Biochemist: This site asks a binder to cover aromatic and aliphatic side chains on helices while accommodating the acidic and hydroxyl groups among them. The target is a DUF2521 domain-containing protein from Aneurinibacillus, and the binder is a nanobody, numbered sequentially rather than by an antibody scheme.

Target sequence: MDSNIVSFEERARIRNENMRKKIKDGIDIQEVRRYYYNTVEVSIRHLPLLQRYLVEEYLAEIIYEFFFQGVAASKLYKAGRTAEEIERSYSQQHLLSIYTLANDFNLMSRLGEWDFYSVSIIAEDLAAKWFRHGLVYGKKQRKLKLL

Starting nanobody: QVQLVESGGGLVQPGGSLRLSCVASGFTVSSYSDVTTGWFRQAPGKEREGLSRIADDPGGTTSYSDSVKGRFTISRDNAKNTVYLQMNSLKPEDTAVYYCARREIRRGEGKIGMYWGQGTQVTVSS

Modelled complex:
């Protein structure tokens, strides 16, 4: 007879998944779309289809990861830190995360030097923008006591 | 608006040489901070292949693909807003349409501009 009591570890996993869904709802999809057509599409349209999908998947992960980091970092507003101070304190961690993820995707070997550099510049800009969006969203959520 | 025009293509016998030019216009000095120009080629039925690049800094950092290293040389004349590709020891396998591309990074604005020429045909045939 299977117990219908959810284990402590399983409840922790479910809570983490629900938190990620809630945070994901804070991402402005229209802003993502505008960015895509203004910067990403023009920079990768010359690539074969599979490479374009690879870049799109990588950059989507950058958006989610850095939005999440921004939401988490928004707690530092209570310590009196400005957005700019928070952003500066994360700068080295951000560069590491961007290139660690690029390595996990094997971007350099799969794109070549020219395209890897272009995508890396885009990834750095996306990371900065969506970290800031996450800071703003997290501040609103904490003010409303939803975090 | 930035425009790139390639020239210098044509028909050449194996072992011959050509020099391609990529003339850039329509940009302003205040609109760029990091500029890199690259040469690419695409043969029928093949994917576009990166060949070489040159940055616009005074040191002029360059790189080459293995397929052209030692035979092709990229160079720049900033007074003419022109980037060259000197192609020596040409082979039938070098037959393709050759494109230049310009990448502009405006770090203060986090903006990337990417521009492509319309291409110039190079045919290496006896």
């Amino acid at each position: 007879m299977d117990s219908n009591i959810v284990s402590f570890e399983e409840r922790a996993r479910i809570r983490n998944e629900n938190m990620r869904k809630k945070i994901k709802d804070g991402i402005d999809i229209q802003e993502v779309r505008r960015y895509y057509y203004n910067t990403v599409e023009v920079s990768i349209r010359h690539l074969p289809l599979l490479q374009r999908y690879l870049v799109e998947e990588y950059l989507a992960e950058i958006i989610y990861e850095f939005f999440f980091q921004g939401v988490a970092a928004s707690k530092l507003y209570k310590a009196g830190r400005t957005a700019e101070e928070i952003e500066r304190s994360y700068s080295q961690q951000h560069l590491l995360s961007i290139y660690t993820l690029a390595n996990d995707f094997n971007l350099m070997s799969r794109l070549g030097e020219w395209d890897f550099y272009s995508v890396s510049i885009i990834a750095e800009d996306l990371a900065a923008k969506w970290f800031r969006h996450g800071l703003v969203y997290g501040k609103k959520q904490r003010k409303l006591k939803l975090l | 608006q930035v425009q790139l025009v390639e020239s210098g293509g044509g028909l050449v016998q194996p072992g011959g040489s050509l020099r391609l030019s990529c003339v850039a216009s329509g940009f302003t000095v205040s609109s760029y901070s990091d500029v890199t120009t690259g040469w690419f080629r695409q043969a029928p039925g093949k994917e576009r292949e990166g060949l070489s690049r040159i940055a616009d800094d005074p040191g002029g950092t360059t790189s080459y693909s293995d397929s052209v290293k030692g035979r092709f040389t990229i160079s720049r004349d900033n007074a003419k807003n022109t980037v060259y590709l000197q192609m020596n020891s040409l082979k039938p396998e070098d037959t393709a349409v050759y494109y230049c591309a310009r990448r502009e990074i405006r770090r203060g604005e986090g903006k990337i501009g990417m521009y492509w020429g319309q291409g110039t045909q190079v045919t290496v045939s006896s």

Structural biologist: All structures and binding effects here are computed, not measured, and may be mistaken. Each candidate is compared with the parent sequence, meaning the best design so far. Mutations are always in the binder.

Biochemist: Should Arg103→Leu, in CDR3, be avoided?

Structural biologist: Yes, predicted binding drops sharply. Arg103 lies against target Trp114 and Tyr117 and hydrogen-bonds to target Ser118 and the Trp114 backbone. Leucine's side chain cannot make those bonds, which may be why this candidate has no reliable bound arrangement.

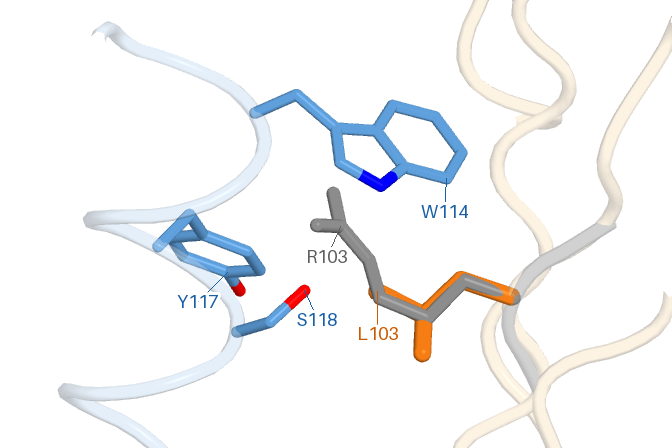
Arg103→Leu is overlaid on the parent's pose near target Trp114, Tyr117 and Ser118, with the old side chain gray, the new one orange and target residues blue. Throughout, dashed lines are the polar contacts of just the one model drawn; the text counts only contacts that most of the models share.

Biochemist: Does a candidate with Thr36→Tyr and Arg103→Glu hold the target more tightly?

Structural biologist: Seemingly not; its modelled grip loosens greatly. Thr36, in CDR1, originally touches target Trp114, as Arg103 does. Tyrosine adds bulk and glutamate reverses a charge, but the candidate cannot be placed with confidence, and the two effects are not separated here.

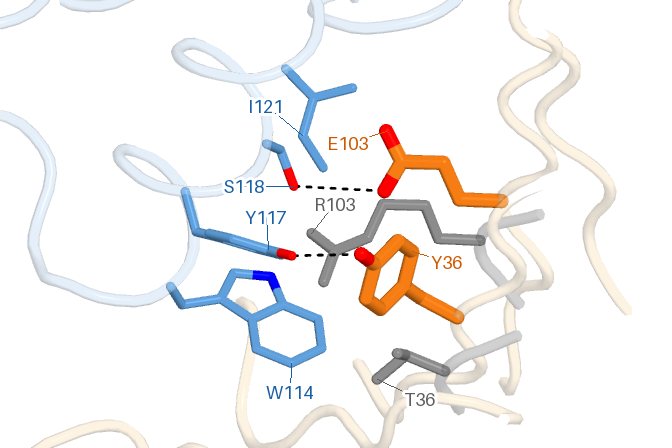
Thr36→Tyr and Arg103→Glu are shown with target Trp114, Tyr117, Ser118 and Ile121.

Biochemist: Is the candidate with Ser33→Asp and Asp34→Glu, both in CDR1, the better binder?

Structural biologist: Yes, predicted far better, and it becomes the parent sequence. Neither original residue touches the target steadily, nor does Asp33. Glu34, however, rests against target Tyr117 and hydrogen-bonds to it, while framework Glu47 loses contact with target Pro48. Glutamate's extra methylene plausibly supplies the reach, though the gain belongs to the pair.

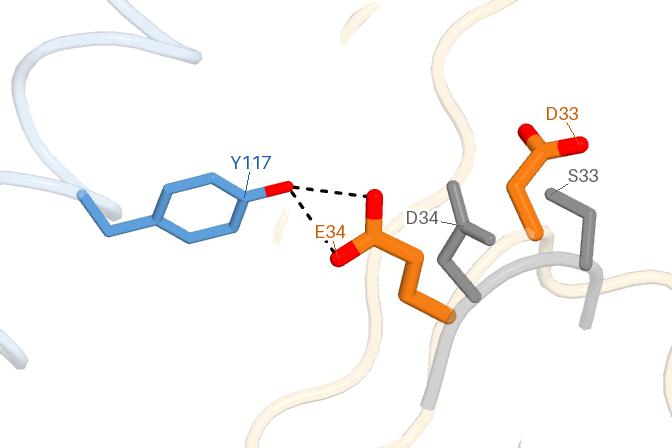
Ser33→Asp and Asp34→Glu are shown with target Tyr117.

Biochemist: Would you label Ile105→Met, in CDR3, a gain, a loss or neutral?

Structural biologist: A predicted loss. Both side chains sit against target Tyr117 and Ile121, so the contacts don't explain it. Perhaps the stiffer isoleucine gives up less freedom on binding.

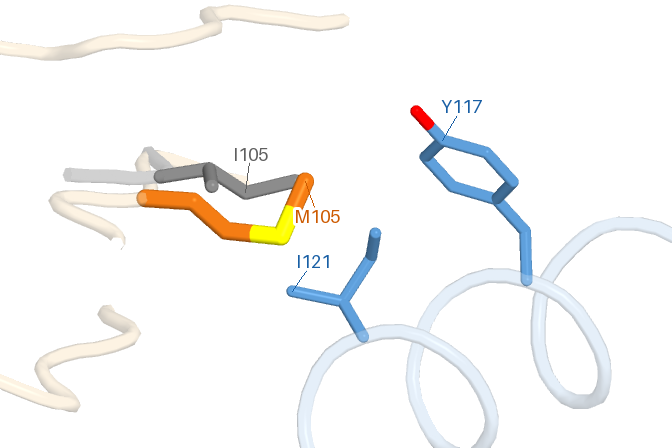
Ile105→Met appears beside target Tyr117 and Ile121.

Biochemist: Tighter or looser after Glu34→Val with Arg53→Tyr?

Structural biologist: Looser, by prediction. Valine gives up Glu34's contacts with target Tyr117. In CDR2, Tyr53 still touches target Trp114, but replaces arginine's salt bridge to target Glu113 with a hydrogen bond and packing. Binder Ser63 also gains a hydrogen bond to Glu113. Either mutation could account for the decline.

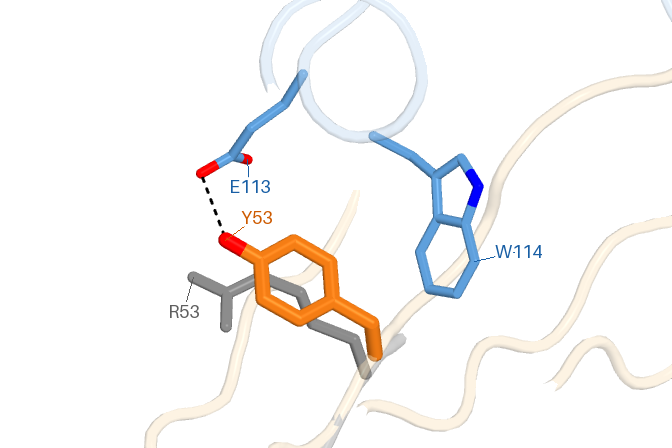
Arg53→Tyr is drawn with target Glu113 and Trp114.

Biochemist: Does binding survive Arg103→Leu intact, now that Asp33 and Glu34 are present?

Structural biologist: No, it is expected to weaken greatly, again without a dependable pose. The altered CDR1 apparently cannot make up for arginine's hydrogen bonds to target Trp114 and Ser118.

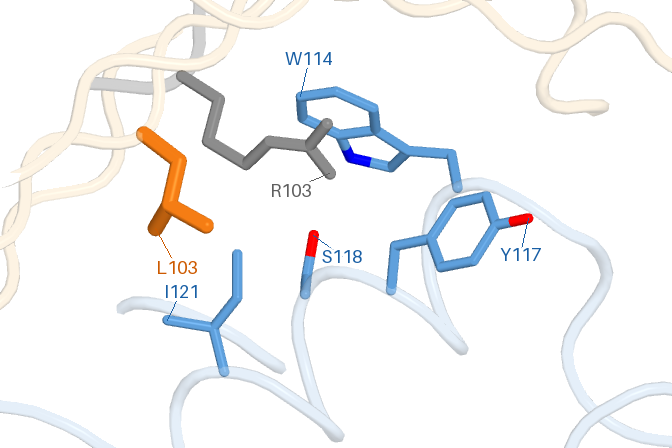
Arg103→Leu is shown with target Trp114, Tyr117, Ser118 and Ile121.

Biochemist: Should Met114→Asp, in CDR3, be avoided?

Structural biologist: Yes, computed binding drops. The binder's methionine touches target Ser43 and Trp114. Aspartate keeps the Ser43 contact and hydrogen-bonds to target Trp114 and Ser118, and other contacts appear, including a bond from binder Trp116 to target His46. But its charge sits close to target Asp115. Repulsion, plus the cost of stripping water from a carboxylate, may outweigh the additions.

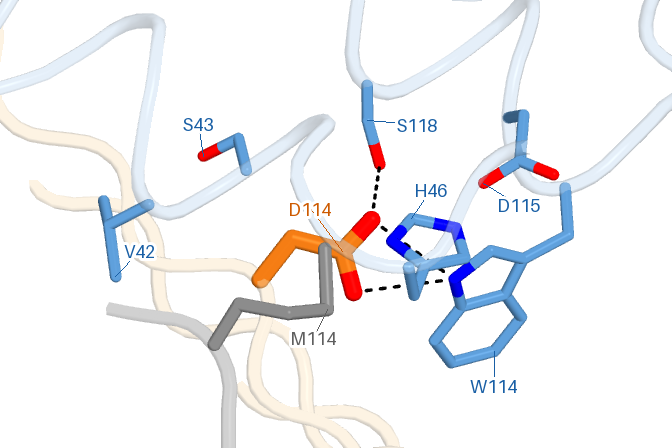
Met114→Asp is drawn among target Val42, Ser43, His46, Trp114, Asp115 and Ser118.

Biochemist: Does the Gly110→Asn candidate hold on more tightly?

Structural biologist: Seemingly not; its predicted grip is far looser. This CDR3 glycine only grazes target Tyr35, Thr39, Asp125 and Lys129. Asparagine settles against Asp125 without a hydrogen bond, so its amide may be partly buried for little return.

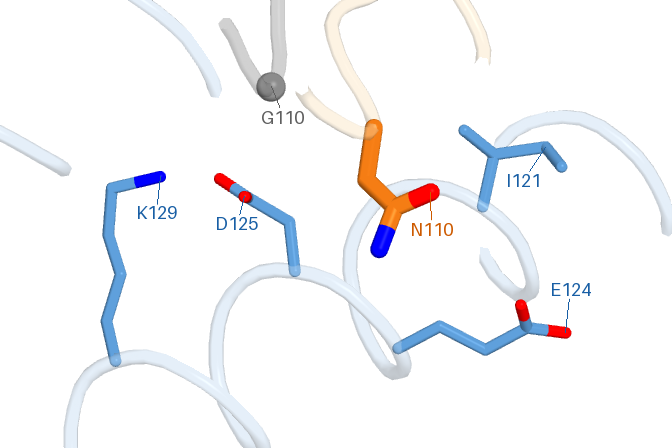
Gly110→Asn appears with target Ile121, Glu124, Asp125 and Lys129.

Biochemist: Is Glu109→Ala, next door, predicted to give the better binder?

Structural biologist: No, predicted comparable, so the parent sequence keeps glutamate. Either residue merely brushes target Lys129, suggesting that this charge contributes little. Binder Ser63 gains a hydrogen bond to target Glu113 without evident benefit.

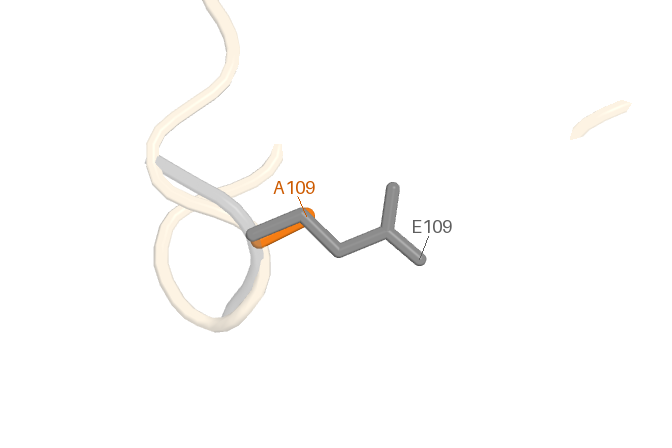
Glu109→Ala is shown with no target residue close enough to draw.

Biochemist: Gain, loss or neutral for Gly110→Leu?

Structural biologist: A predicted gain, and Leu110 joins Asp33 and Glu34 in the parent sequence. Where glycine hardly reaches the target, leucine nestles against its Thr39, Ile121, Ile122 and Asp125. Covering those isoleucines with hydrocarbon probably pays in a way that asparagine's contact does not. The gain comes even though binder Ile112 loses its packing with target Ser118, and binder Met114 with target Trp114.

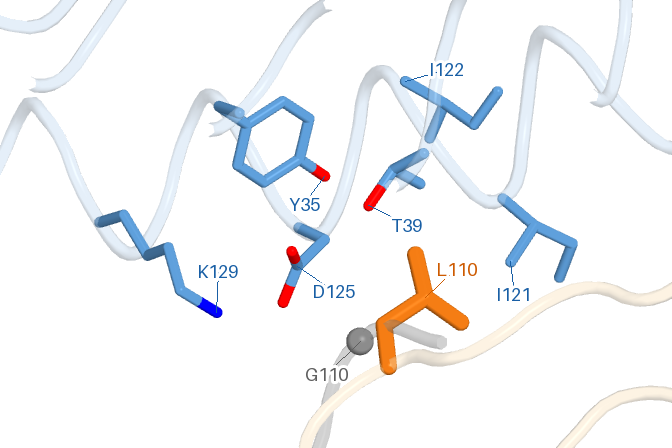
Gly110→Leu is drawn with target Tyr35, Thr39, Ile121, Ile122, Asp125 and Lys129.

Biochemist: Tighter or looser after Arg103→Ile?

Structural biologist: Far looser in the prediction, with no trustworthy placement. Like leucine, isoleucine offers hydrocarbon to target Trp114 and Tyr117 but nothing to replace arginine's hydrogen bonds. Being hydrophobic seems insufficient here.

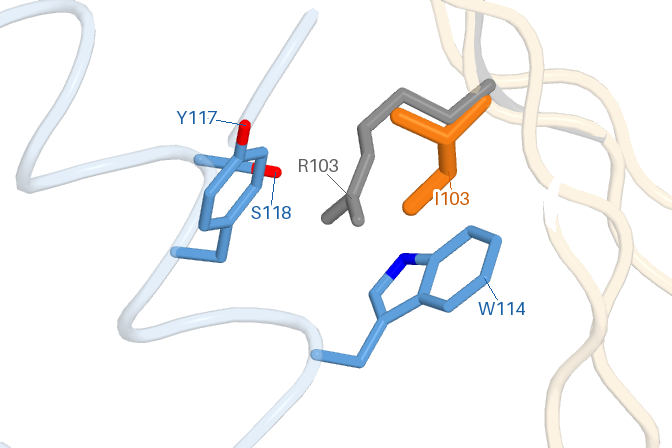
Arg103→Ile is overlaid on the parent's pose beside target Trp114, Tyr117 and Ser118.

Biochemist: Does binding survive Met114→His intact?

Structural biologist: No, modelled binding weakens. In this parent sequence methionine only skims the target, whereas histidine presses against its Ser43, His46 and Trp114 and hydrogen-bonds to its Ser118. Binder Ile112 gains packing too, but binder Ala101 parts from target Trp114. A rigid, polar ring may fit less comfortably than methionine despite touching more.

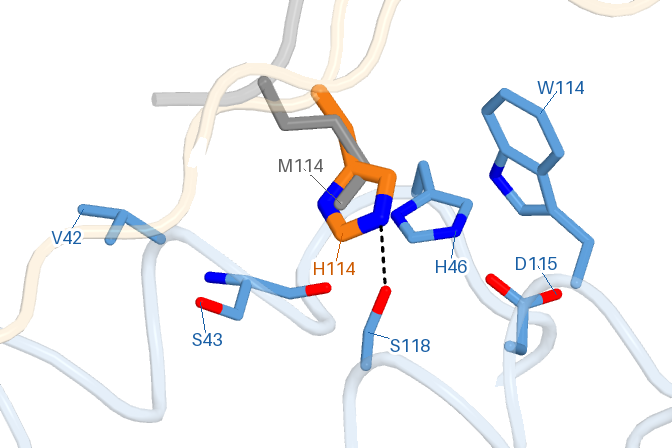
Met114→His appears among target Val42, Ser43, His46, Trp114, Asp115 and Ser118.

Biochemist: Should Ile105→Val together with Leu110→Ile be avoided?

Structural biologist: Yes, predicted binding falls steeply, and no convincing complex emerges. Both parent residues touch target Ile121. Valine shortens one, and isoleucine moves the other's branch toward the backbone. These modest shape changes could spoil the fit, but neither is examined alone.

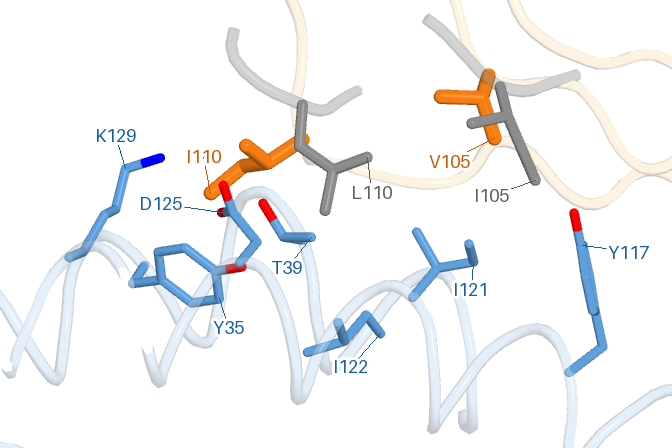
Ile105→Val and Leu110→Ile are overlaid on the parent's pose with target Tyr35, Thr39, Tyr117, Ile121, Ile122, Asp125 and Lys129.

Biochemist: Does the Met114→Thr candidate grip more tightly?

Structural biologist: Seemingly not; its computed hold is much weaker. Methionine lightly touches target Val42, Ser43, His46, Trp114 and Ser118, while threonine grazes only Trp114. Although binder Ile112 gains contact with target Ile121, binder Arg53 loses its packing with Trp114, and Leu110 with target Thr39. Together with aspartate and histidine, this suggests that a long, flexible, nonpolar chain helps seat the surrounding interface.

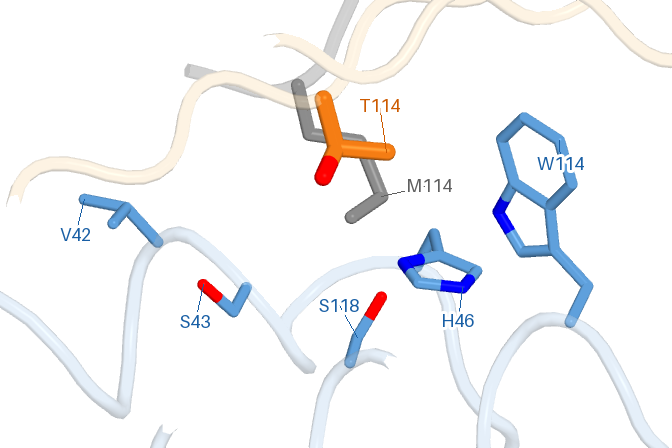
Met114→Thr is shown with target Val42, Ser43, His46, Trp114 and Ser118.

Biochemist: Does Arg103→Glu on its own make the better binder?

Structural biologist: No, predicted far worse. Glutamate still touches target Trp114 and bonds to target Ser118, but lacks arginine's backbone hydrogen bond and its contact with target Tyr117. The nanobody shifts, its Glu34 and Ile105 stop packing against Tyr117, and its Arg53 loses the salt bridge to target Glu113. A carboxylate cannot donate a hydrogen bond as arginine does, so that backbone bond may help align the interface.

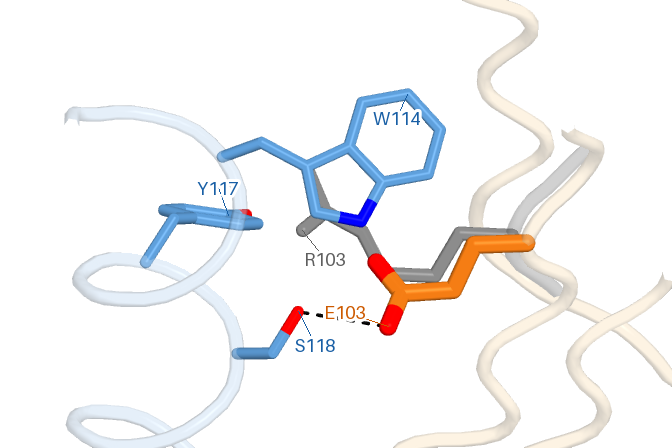
Arg103→Glu is drawn with target Trp114, Tyr117 and Ser118.

Biochemist: How would you label Arg103→Ser with Leu110→Val: gain, loss or neutral?

Structural biologist: A large predicted loss, with the bound geometry left uncertain. Serine is probably too short to span target Trp114, Tyr117 and Ser118, and valine has less reach than leucine toward target Ile121 and Ile122. Since other Arg103 replacements fare as badly alone, this says little about valine.

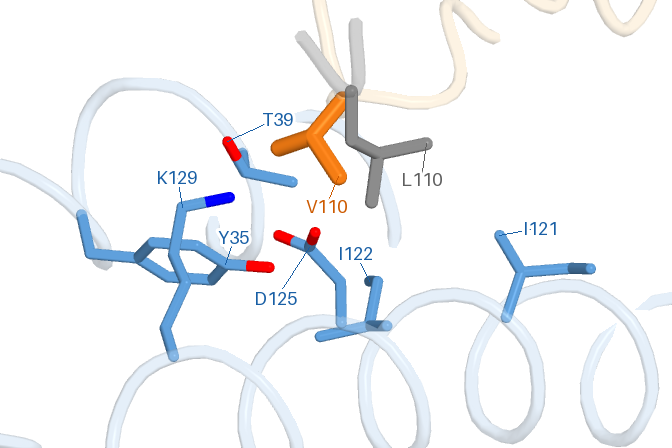
Leu110→Val is overlaid on the parent's pose with target Tyr35, Thr39, Ile121, Ile122, Asp125 and Lys129.

Biochemist: Tighter or looser after Leu110→Thr?

Structural biologist: Much looser, as modelled. Leucine's contacts with target Thr39, Ile121, Ile122 and Asp125 vanish, the nanobody shifts, and threonine finds no steady partner. As with asparagine, a small polar side chain seems ill suited to this patch.

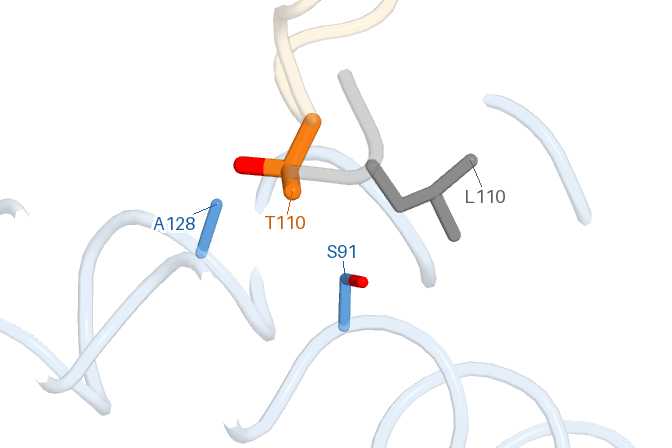
Leu110→Thr is shown near target Ser91 and Ala128, with the parent binder overlaid on the new pose.

Biochemist: Which design is best overall?

Structural biologist: The one carrying Ser33→Asp, Asp34→Glu and Gly110→Leu. It is predicted to bind far better than the start, with a confidently modelled interface.

Its sequence: QVQLVESGGGLVQPGGSLRLSCVASGFTVSSYDEVTTGWFRQAPGKEREGLSRIADDPGGTTSYSDSVKGRFTISRDNAKNTVYLQMNSLKPEDTAVYYCARREIRRGELKIGMYWGQGTQVTVSS

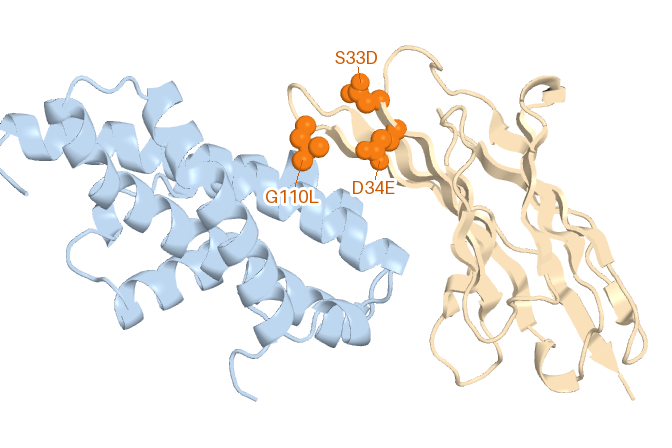
The whole final complex shows the target in pale blue and the binder in pale orange, with side chains that differ from the start as orange spheres.

Biochemist: What does this target want from a binder?

Structural biologist: The predictions favor enclosing target Trp114 with binder Thr36, Phe40, Arg53, Ala101 and Arg103. Arginine at 103 combines reach, packing and hydrogen bonding, and no replacement tried comes close. Around it, binder Glu34 and Arg107 hydrogen-bond to target Tyr117, Arg53 and Ser63 engage target Glu113, and Trp116 rests on target His46.

For the patch around target Ile121 and Ile122, they favor well-fitted aliphatic side chains: binder Ile105, Leu110 and Ile112. Methionine is preferred at binder position 114, while 109 tolerates alanine. They argue against replacing Arg103, putting polar residues at 110 or 114, and assuming that a similar side chain or an extra contact will help.